A nanobody against the Gimesia acyl carrier protein

The nanobody covers a largely helical face of the acyl carrier protein from Gimesia, where acidic side chains lie among hydrophobic ones, and reaches onto the neighbouring loops. Nothing here has been measured: the structures are predictions, and every binding outcome is inferred from them.

Target sequence: MGIDLLDLVFRVEKRFEIKIPRDKVHELLNNGNTFDPPPNRWIDFRVSDFLELIEVLMAEQKPESKLNIFEGVKQDIMDCLLVEEEEVTLNAWMARDLGME

Starting nanobody (VHH): EVQLVESGGGLVQAGGSLRLSCAASGSNFIRIAMRWYRQAPGKQRELVASITNRGWIFYVDSVKGRFTISRDNAENTLYLQMNSLKPEDTAVYYCWDGVYNDDYRDYWGQGTQVTVSS

Predicted complex (target, then binder):
């Protein structure tokens, strides 16, 4: 897991006061594959894939939250990856479009 | 724009089953999650179950093991199979759809009544 993704995960955990389980992060990176050993390369993922993870965790951990999940995640992506708001679209790929390493 | 139409509610005796459906219409969006909420008389609307586009699922504890959320990938239809119904499940059930079509938006159905008699 790259330094940017670790930073993003930490930022989101702090903003939403949730815990993002490591096995769920690995699931994103492997397109749902949890084989042991993991695949040799990780698969890029879209902003929407990351949002889906946060949505289900918020439903589980913070069901009464009124925070705007997408706006908060978008801000954390902008701050972490130093990209502009208009670049952070749901179809954008975290690595190839937004420069996540 | 998304429109949501719920169906499948009704009156059922305790221990019975119902299957709710929510037909979603609309195009030019990316779906993030769909959910069922319910609102009992005199109470706030509460989450019942959630399913994301990739299939991650959550249930509130009070329905876990009795309710099953599912989605028909081809038909834009959300389901809630409700088994072992209790009077405490009596509520108006609402479909919710979280989508992106140039900004993040959520949409609500009009609701379907579920009444569980003892």
């Amino acid at each position: 897991m790259g330094i940017d993704l670790l930073d993003l995960v930490f930022r989101v955990e702090k903003r939403f006061e949730i815990k993002i389980p490591r096995d769920k992060v690995h699931e994103l990176l492997n397109n749902g594959n949890t084989f042991d050993p993991p695949p040799n390369r990780w698969i890029d993922f879209r902003v929407s894939d990351f949002l889906e993870l946060i949505e289900v965790l918020m439903a589980e951990q913070k069901p009464e939250s009124k925070l705007n999940i997408f706006e908060g995640v978008k801000q954390d992506i902008m701050d972490c990856l130093l990209v502009e708001e208009e670049e952070v679209t749901l179809n954008a790929w975290m690595a190839r479009d937004l420069g996540m390493e | 724009e998304v429109q949501l139409v719920e169906s499948g509610g009704g009156l059922v005796q305790a221990g019975g089953s119902l299957r709710l459906s929510c037909a979603a219409s609309g195009s030019n969006f990316i779906r993030i999650a769909m959910r069922w909420y319910r609102q009992a008389p005199g109470k706030q609307r509460e989450l019942v179950a959630s399913i994301t586009n990739r299939g991650w699922i959550f249930y509130v504890d009070s329905v876990k093991g009795r309710f099953t959320i599912s989605r028909d990938n081809a038909e834009n239809t959300l389901y809630l199979q409700m088994n072992s119904l209790k009077p405490e499940d009596t509520a108006v059930y609402y479909c919710w759809d979280g989508v992106y079509n140039d900004d993040y938006r959520d949409y609500w159905g009009q609701g379907t009544q579920v009444t569980v008699s003892s």

Numbering runs sequentially along each chain and follows no antibody scheme. At the start, CDR1 rests Ile30 and Ile32 against target Leu90, while its Arg35 forms a salt bridge with target Glu55. CDR2 gathers around target Glu52, and Tyr100 of CDR3 lies against target Phe70 and Leu90. Each mutant is made from the running best and compared with it.

The first mutant has proline in place of Ser50 in CDR2, and it ranks worse. The serine only grazes target Ala59, and the mutant cannot be placed reliably on the target. Proline may distort the backbone leading into the loop, though the contacts do not show this.

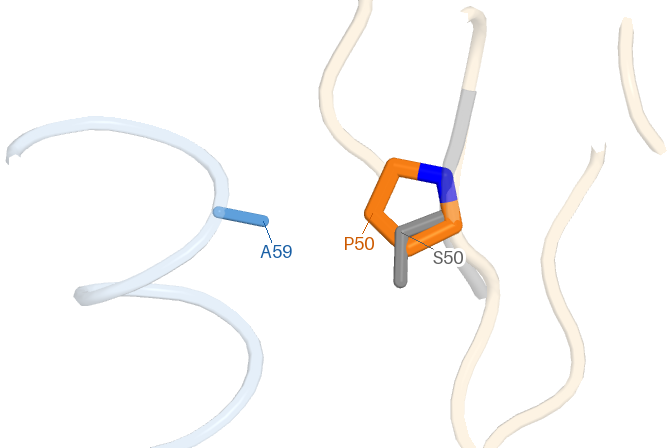
Proline in place of Ser50, laid onto the earlier pose near target Ala59, with the old side chain gray, the new one orange and target residues blue. Only one of the repeated predictions is pictured each time, with dashes for its possible hydrogen bonds; the text counts only contacts that most of the models share.

With leucine in place of Asn53 and serine in place of Arg54, both in CDR2, predicted affinity is about unchanged. Ser54 hydrogen-bonds to target Asp49, where arginine made a salt bridge, and Leu53 brushes target Arg46 and Asn91. The pose shifts: binder Arg35 moves its salt bridge from target Glu55 to Glu52, and binder Thr52 loses its hydrogen bond. Gains and losses seem to cancel, and the starting design stays the running best.

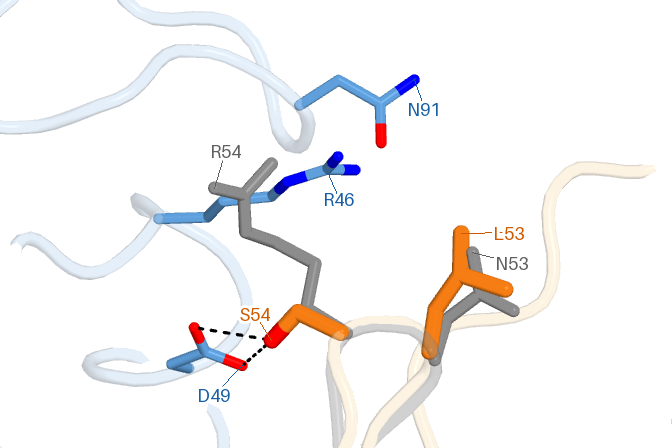
Leucine in place of Asn53 and serine in place of Arg54, with the old binder laid onto the new pose near target Arg46, Asp49 and Asn91.

Leucine in place of Gly98, in CDR3, ranks better. The glycine has no lasting contact, whereas leucine rests against target Glu55. Binder Tyr104 also gains target Asn68, while binder Ile32 leaves target Glu52. Leucine plausibly fills space beside the glutamate's carbon chain and makes the loop less flexible. This mutant becomes the running best.

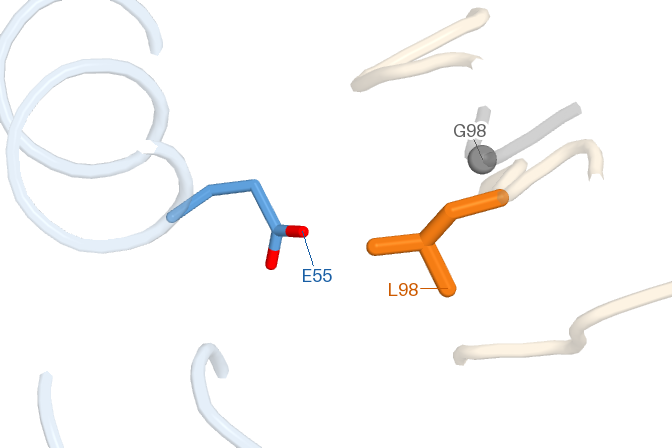
Leucine in place of Gly98, beside target Glu55.

Glutamine in place of Arg31 in CDR1 comes with tyrosine in place of Trp56 in CDR2, and predicted affinity falls sharply. Arg31 hardly reaches target Glu52, but Trp56 spreads across target Lys24, Glu27, Glu52, Leu53 and Val56. No dependable pose emerges for the mutant. Loss of the broad indole ring is the likelier cause, although neither swap is tested alone.

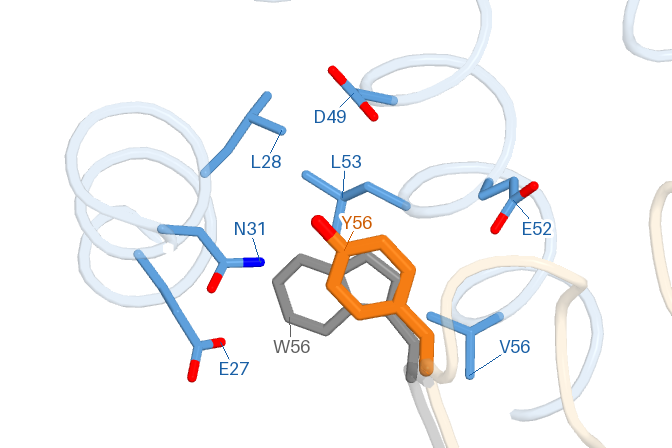
Tyrosine in place of Trp56, among target residues including Glu27, Leu28, Glu52, Leu53 and Val56.

A mutant with lysine in place of Ile32 in CDR1 and arginine in place of Leu98 in CDR3 ranks far worse. Both old side chains lie against target Glu55, and Ile32 also meets target Leu51. Where the new ones sit is uncertain. Positive charge might seem to suit an acidic helix, but this spot appears to need snug nonpolar contact.

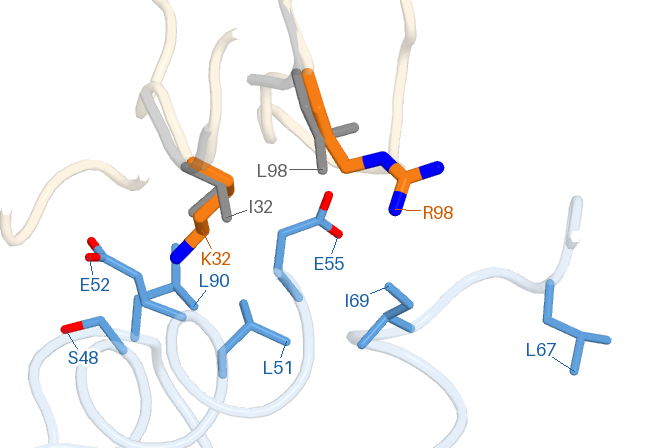
Lysine in place of Ile32 and arginine in place of Leu98, laid onto the earlier pose near target Leu51, Glu52, Glu55 and Leu90.

With valine in place of Ser50 and asparagine in place of Tyr100, predicted affinity falls steeply. Valine, like serine, only skims target Ala59. Asn100 keeps target Leu90 but gives up Phe70, and elsewhere binder Ile32 replaces Ile30 against Leu90 while binder Tyr104 loses target Asn68. The missing aromatic contact is a reasonable explanation, but the branched valine may share the blame.

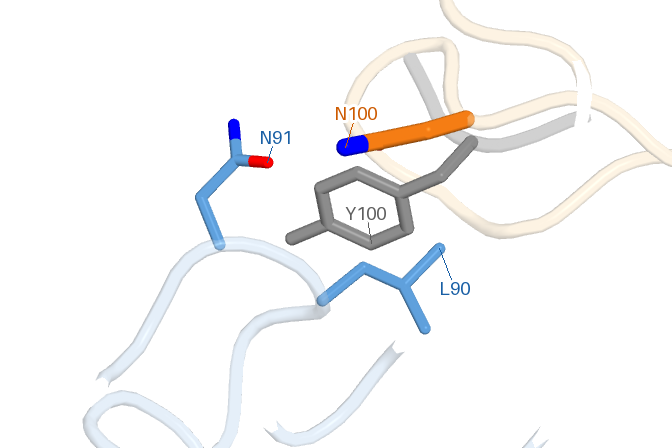
Asparagine in place of Tyr100, with the old binder laid onto the new pose near target Leu90 and Asn91.

Glutamate in place of the binder's Thr52, in CDR2, ranks far worse. The threonine both touches and hydrogen-bonds to the target's Glu52, and the mutant has no trustworthy pose. The swap removes a hydrogen-bond donor and probably sets one negative charge against another.

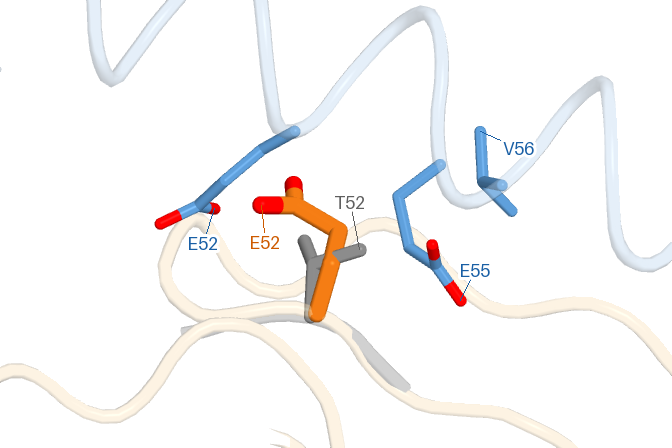
Glutamate in place of binder Thr52, laid onto the earlier pose near target Glu52, Glu55 and Val56.

Tyrosine in place of Arg35 in CDR1, together with phenylalanine in place of Trp96 in CDR3, brings a large fall in predicted affinity. Arg35 pairs with target Glu55 and leans on Ala59, while Trp96 only brushes Glu55. The mutant's placement is unresolved. Tyrosine cannot form the salt bridge, which may be the main loss, but the two effects cannot be separated.

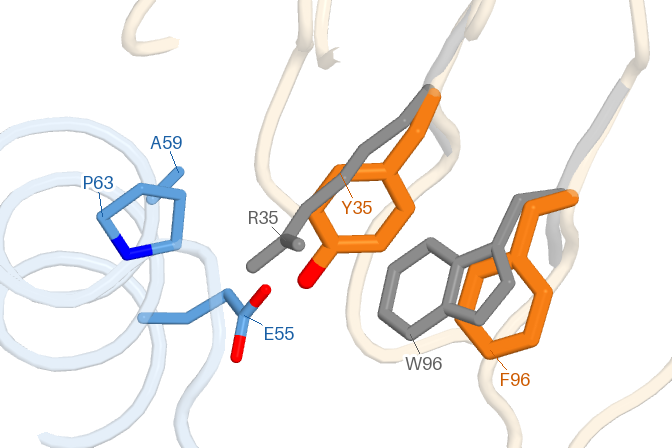
Tyrosine in place of Arg35 and phenylalanine in place of Trp96, laid onto the earlier pose near target Glu55, Ala59 and Pro63.

With tryptophan in place of Tyr100, the design ranks worse. Either ring lies against target Phe70 and Leu90, so the contacts do not explain the difference. The larger ring may simply fit this patch less well.

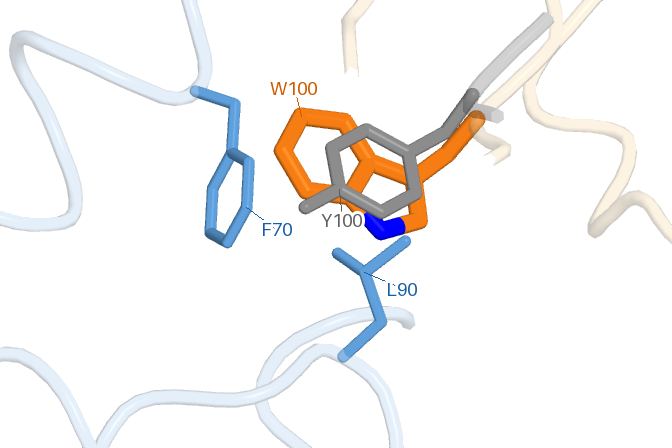
Tryptophan in place of Tyr100, beside target Phe70 and Leu90.

Glutamate goes in place of Tyr104 in CDR3, and predicted affinity rises. The tyrosine lies along target Asn68, Ile69 and Phe70. Glutamate stays against the first two and adds hydrogen bonds to the backbone of Ile69 and Phe70. These residues begin a helix, where exposed amide groups commonly welcome a carboxylate, which may be why an acid suits this corner of an acidic target. The swap joins Leu98 in the running best.

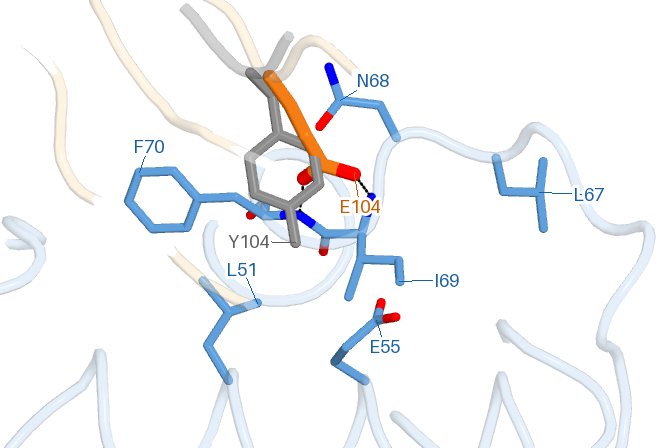
Glutamate in place of Tyr104, near target Leu67, Asn68, Ile69 and Phe70.

Glycine in place of Ser50 ranks far worse. The faint contact with target Ala59 disappears, and so does packing elsewhere: binder Ile32 on target Glu55, binder Arg35 on target Ala59, and binder Glu104 on target Asn68. Since the proline and valine mutants also rank lower, serine may help shape the binding face despite hardly meeting the target.

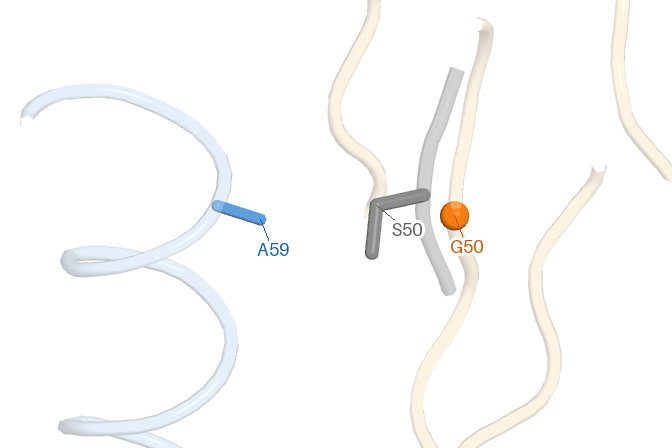
Glycine in place of Ser50, near target Ala59.

Aspartate in place of Asn101, in CDR3, leaves predicted affinity about where it is. Neither side chain keeps up a contact with the target, so the added charge probably faces solvent. The swap is not carried forward.

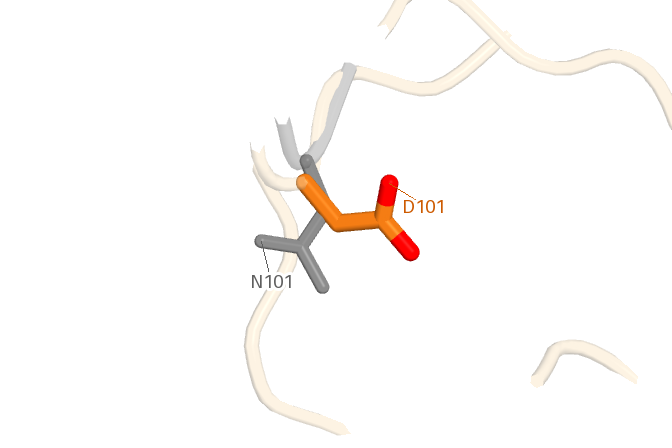
Aspartate in place of Asn101, with no target residue close enough to draw.

The mutant with lysine in place of Arg54 in CDR2 and glycine in place of Asp102 in CDR3 ranks better. Lysine gives up the salt bridge to target Asp49, keeps the backbone hydrogen bond to target Glu52 and now lies against that residue. Position 102 has no stable contact before or after, while binder Arg35 gains a hydrogen bond to the backbone of target Pro63. The benefit could come from the lysine's fit, from a less acidic and more pliable CDR3, or from both. Both swaps enter the running best.

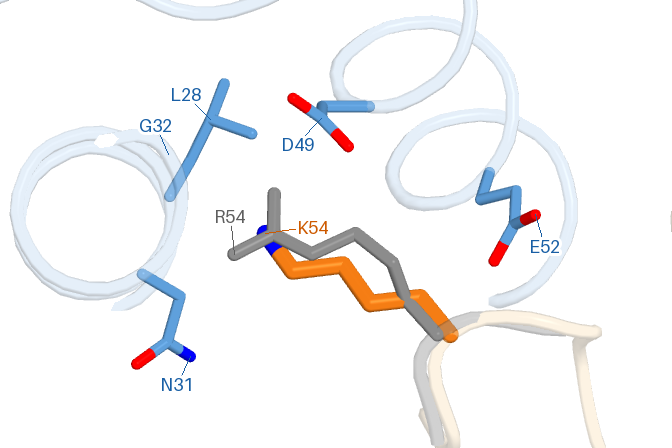
Lysine in place of Arg54, near target Leu28, Asp49 and Glu52.

With tyrosine back in place of Glu104, predicted affinity falls a long way. The ring meets only target Phe70, and the hydrogen bonds to the backbone of Ile69 and Phe70 are gone. Binder Arg35 and framework Tyr37 also lose their hydrogen bonds to the backbone of target Pro63. This suggests that the glutamate steadies the pose beyond its own contacts, and it stays.

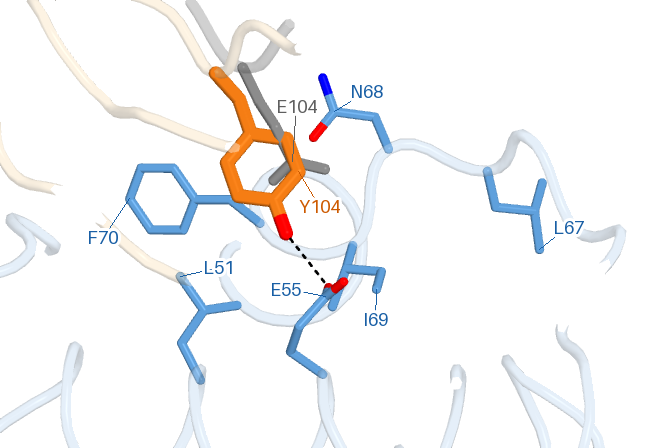
Tyrosine in place of Glu104, near target Leu67, Asn68, Ile69 and Phe70.

Methionine in place of Phe58, in CDR2, ranks far worse. Phenylalanine rests on target Glu60, and methionine reaches Val56 and Ala59 as well. However, binder Arg35 and Tyr37 lose their hydrogen bonds to target Pro63, and binder Glu104 no longer packs against target Ile69. The rigid ring may seat the nanobody in a way that a flexible chain cannot, even one that touches more residues.

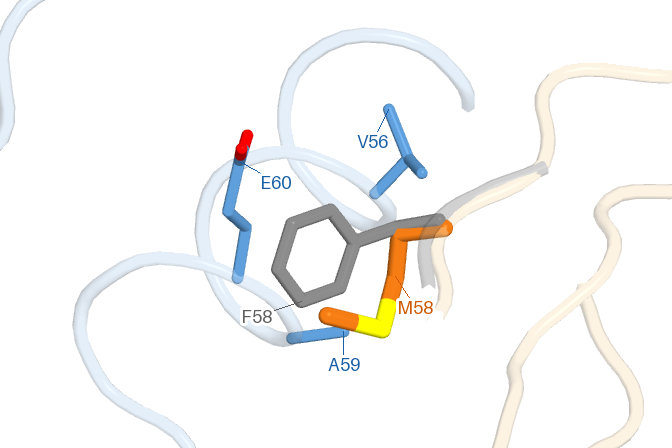
Methionine in place of Phe58, beside target Val56, Ala59 and Glu60.

Lysine in place of Gly55 in CDR2 is paired with arginine in place of Trp96 in CDR3, and predicted affinity falls heavily. The old residues only graze target Glu52 and Glu55, respectively, and the mutant yields no reliable pose, so contacts explain little. The glycine may permit a tight turn and the tryptophan may support its neighbours, but neither is changed alone.

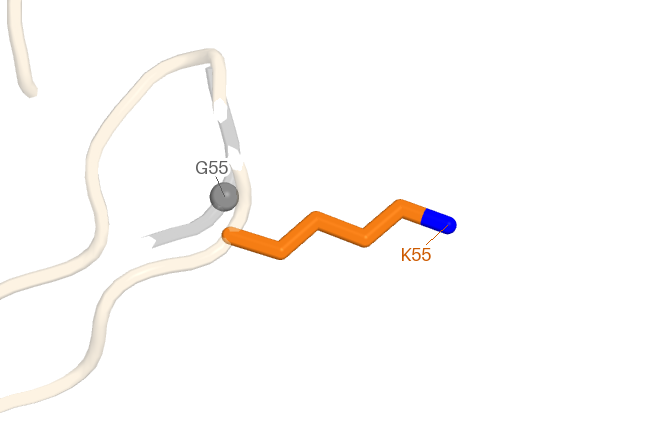
Lysine in place of Gly55, with no target residue close enough to draw.

The best design overall has lysine in place of Arg54, leucine in place of Gly98, glycine in place of Asp102 and glutamate in place of Tyr104. It ranks far better than the start, and its interface is predicted with confidence.

Final sequence: EVQLVESGGGLVQAGGSLRLSCAASGSNFIRIAMRWYRQAPGKQRELVASITNKGWIFYVDSVKGRFTISRDNAENTLYLQMNSLKPEDTAVYYCWDLVYNGDERDYWGQGTQVTVSS

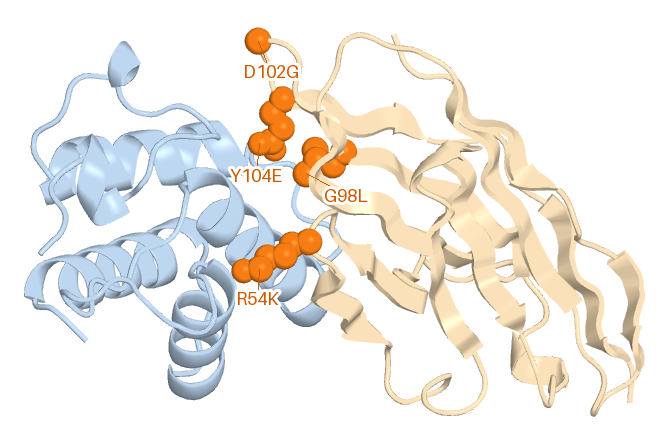
The final complex, with the target pale blue, the binder pale orange and the side chains that differ from the start as orange spheres.

The predictions favor a binder that meets the acidic helix with well-placed polar groups and surrounds them with nonpolar packing. Target Glu52 takes hydrogen bonds from the binder's Thr52 and CDR2 backbone. Target Glu55 takes a salt bridge from binder Arg35, with the aliphatic Ile32, Ala33 and Leu98 around it. The target's backbone offers further holds, at Pro63 for binder Arg35 and Tyr37, and at Ile69 and Phe70 for a glutamate at binder position 104. Around these, the favored binder rings are tryptophan at 56, phenylalanine at 58 and tyrosine at 100, with serine kept at 50. Lys54 and Gly102 are supported only as a pair.

The predictions disfavor an acid at binder position 52, a flexible chain at 58, a larger ring at 100, and proline or glycine at 50. They also give no support to adding positive charge merely because the target is acidic: the mutants with basic residues at 32 and 98, or at 55 and 96, both rank far worse.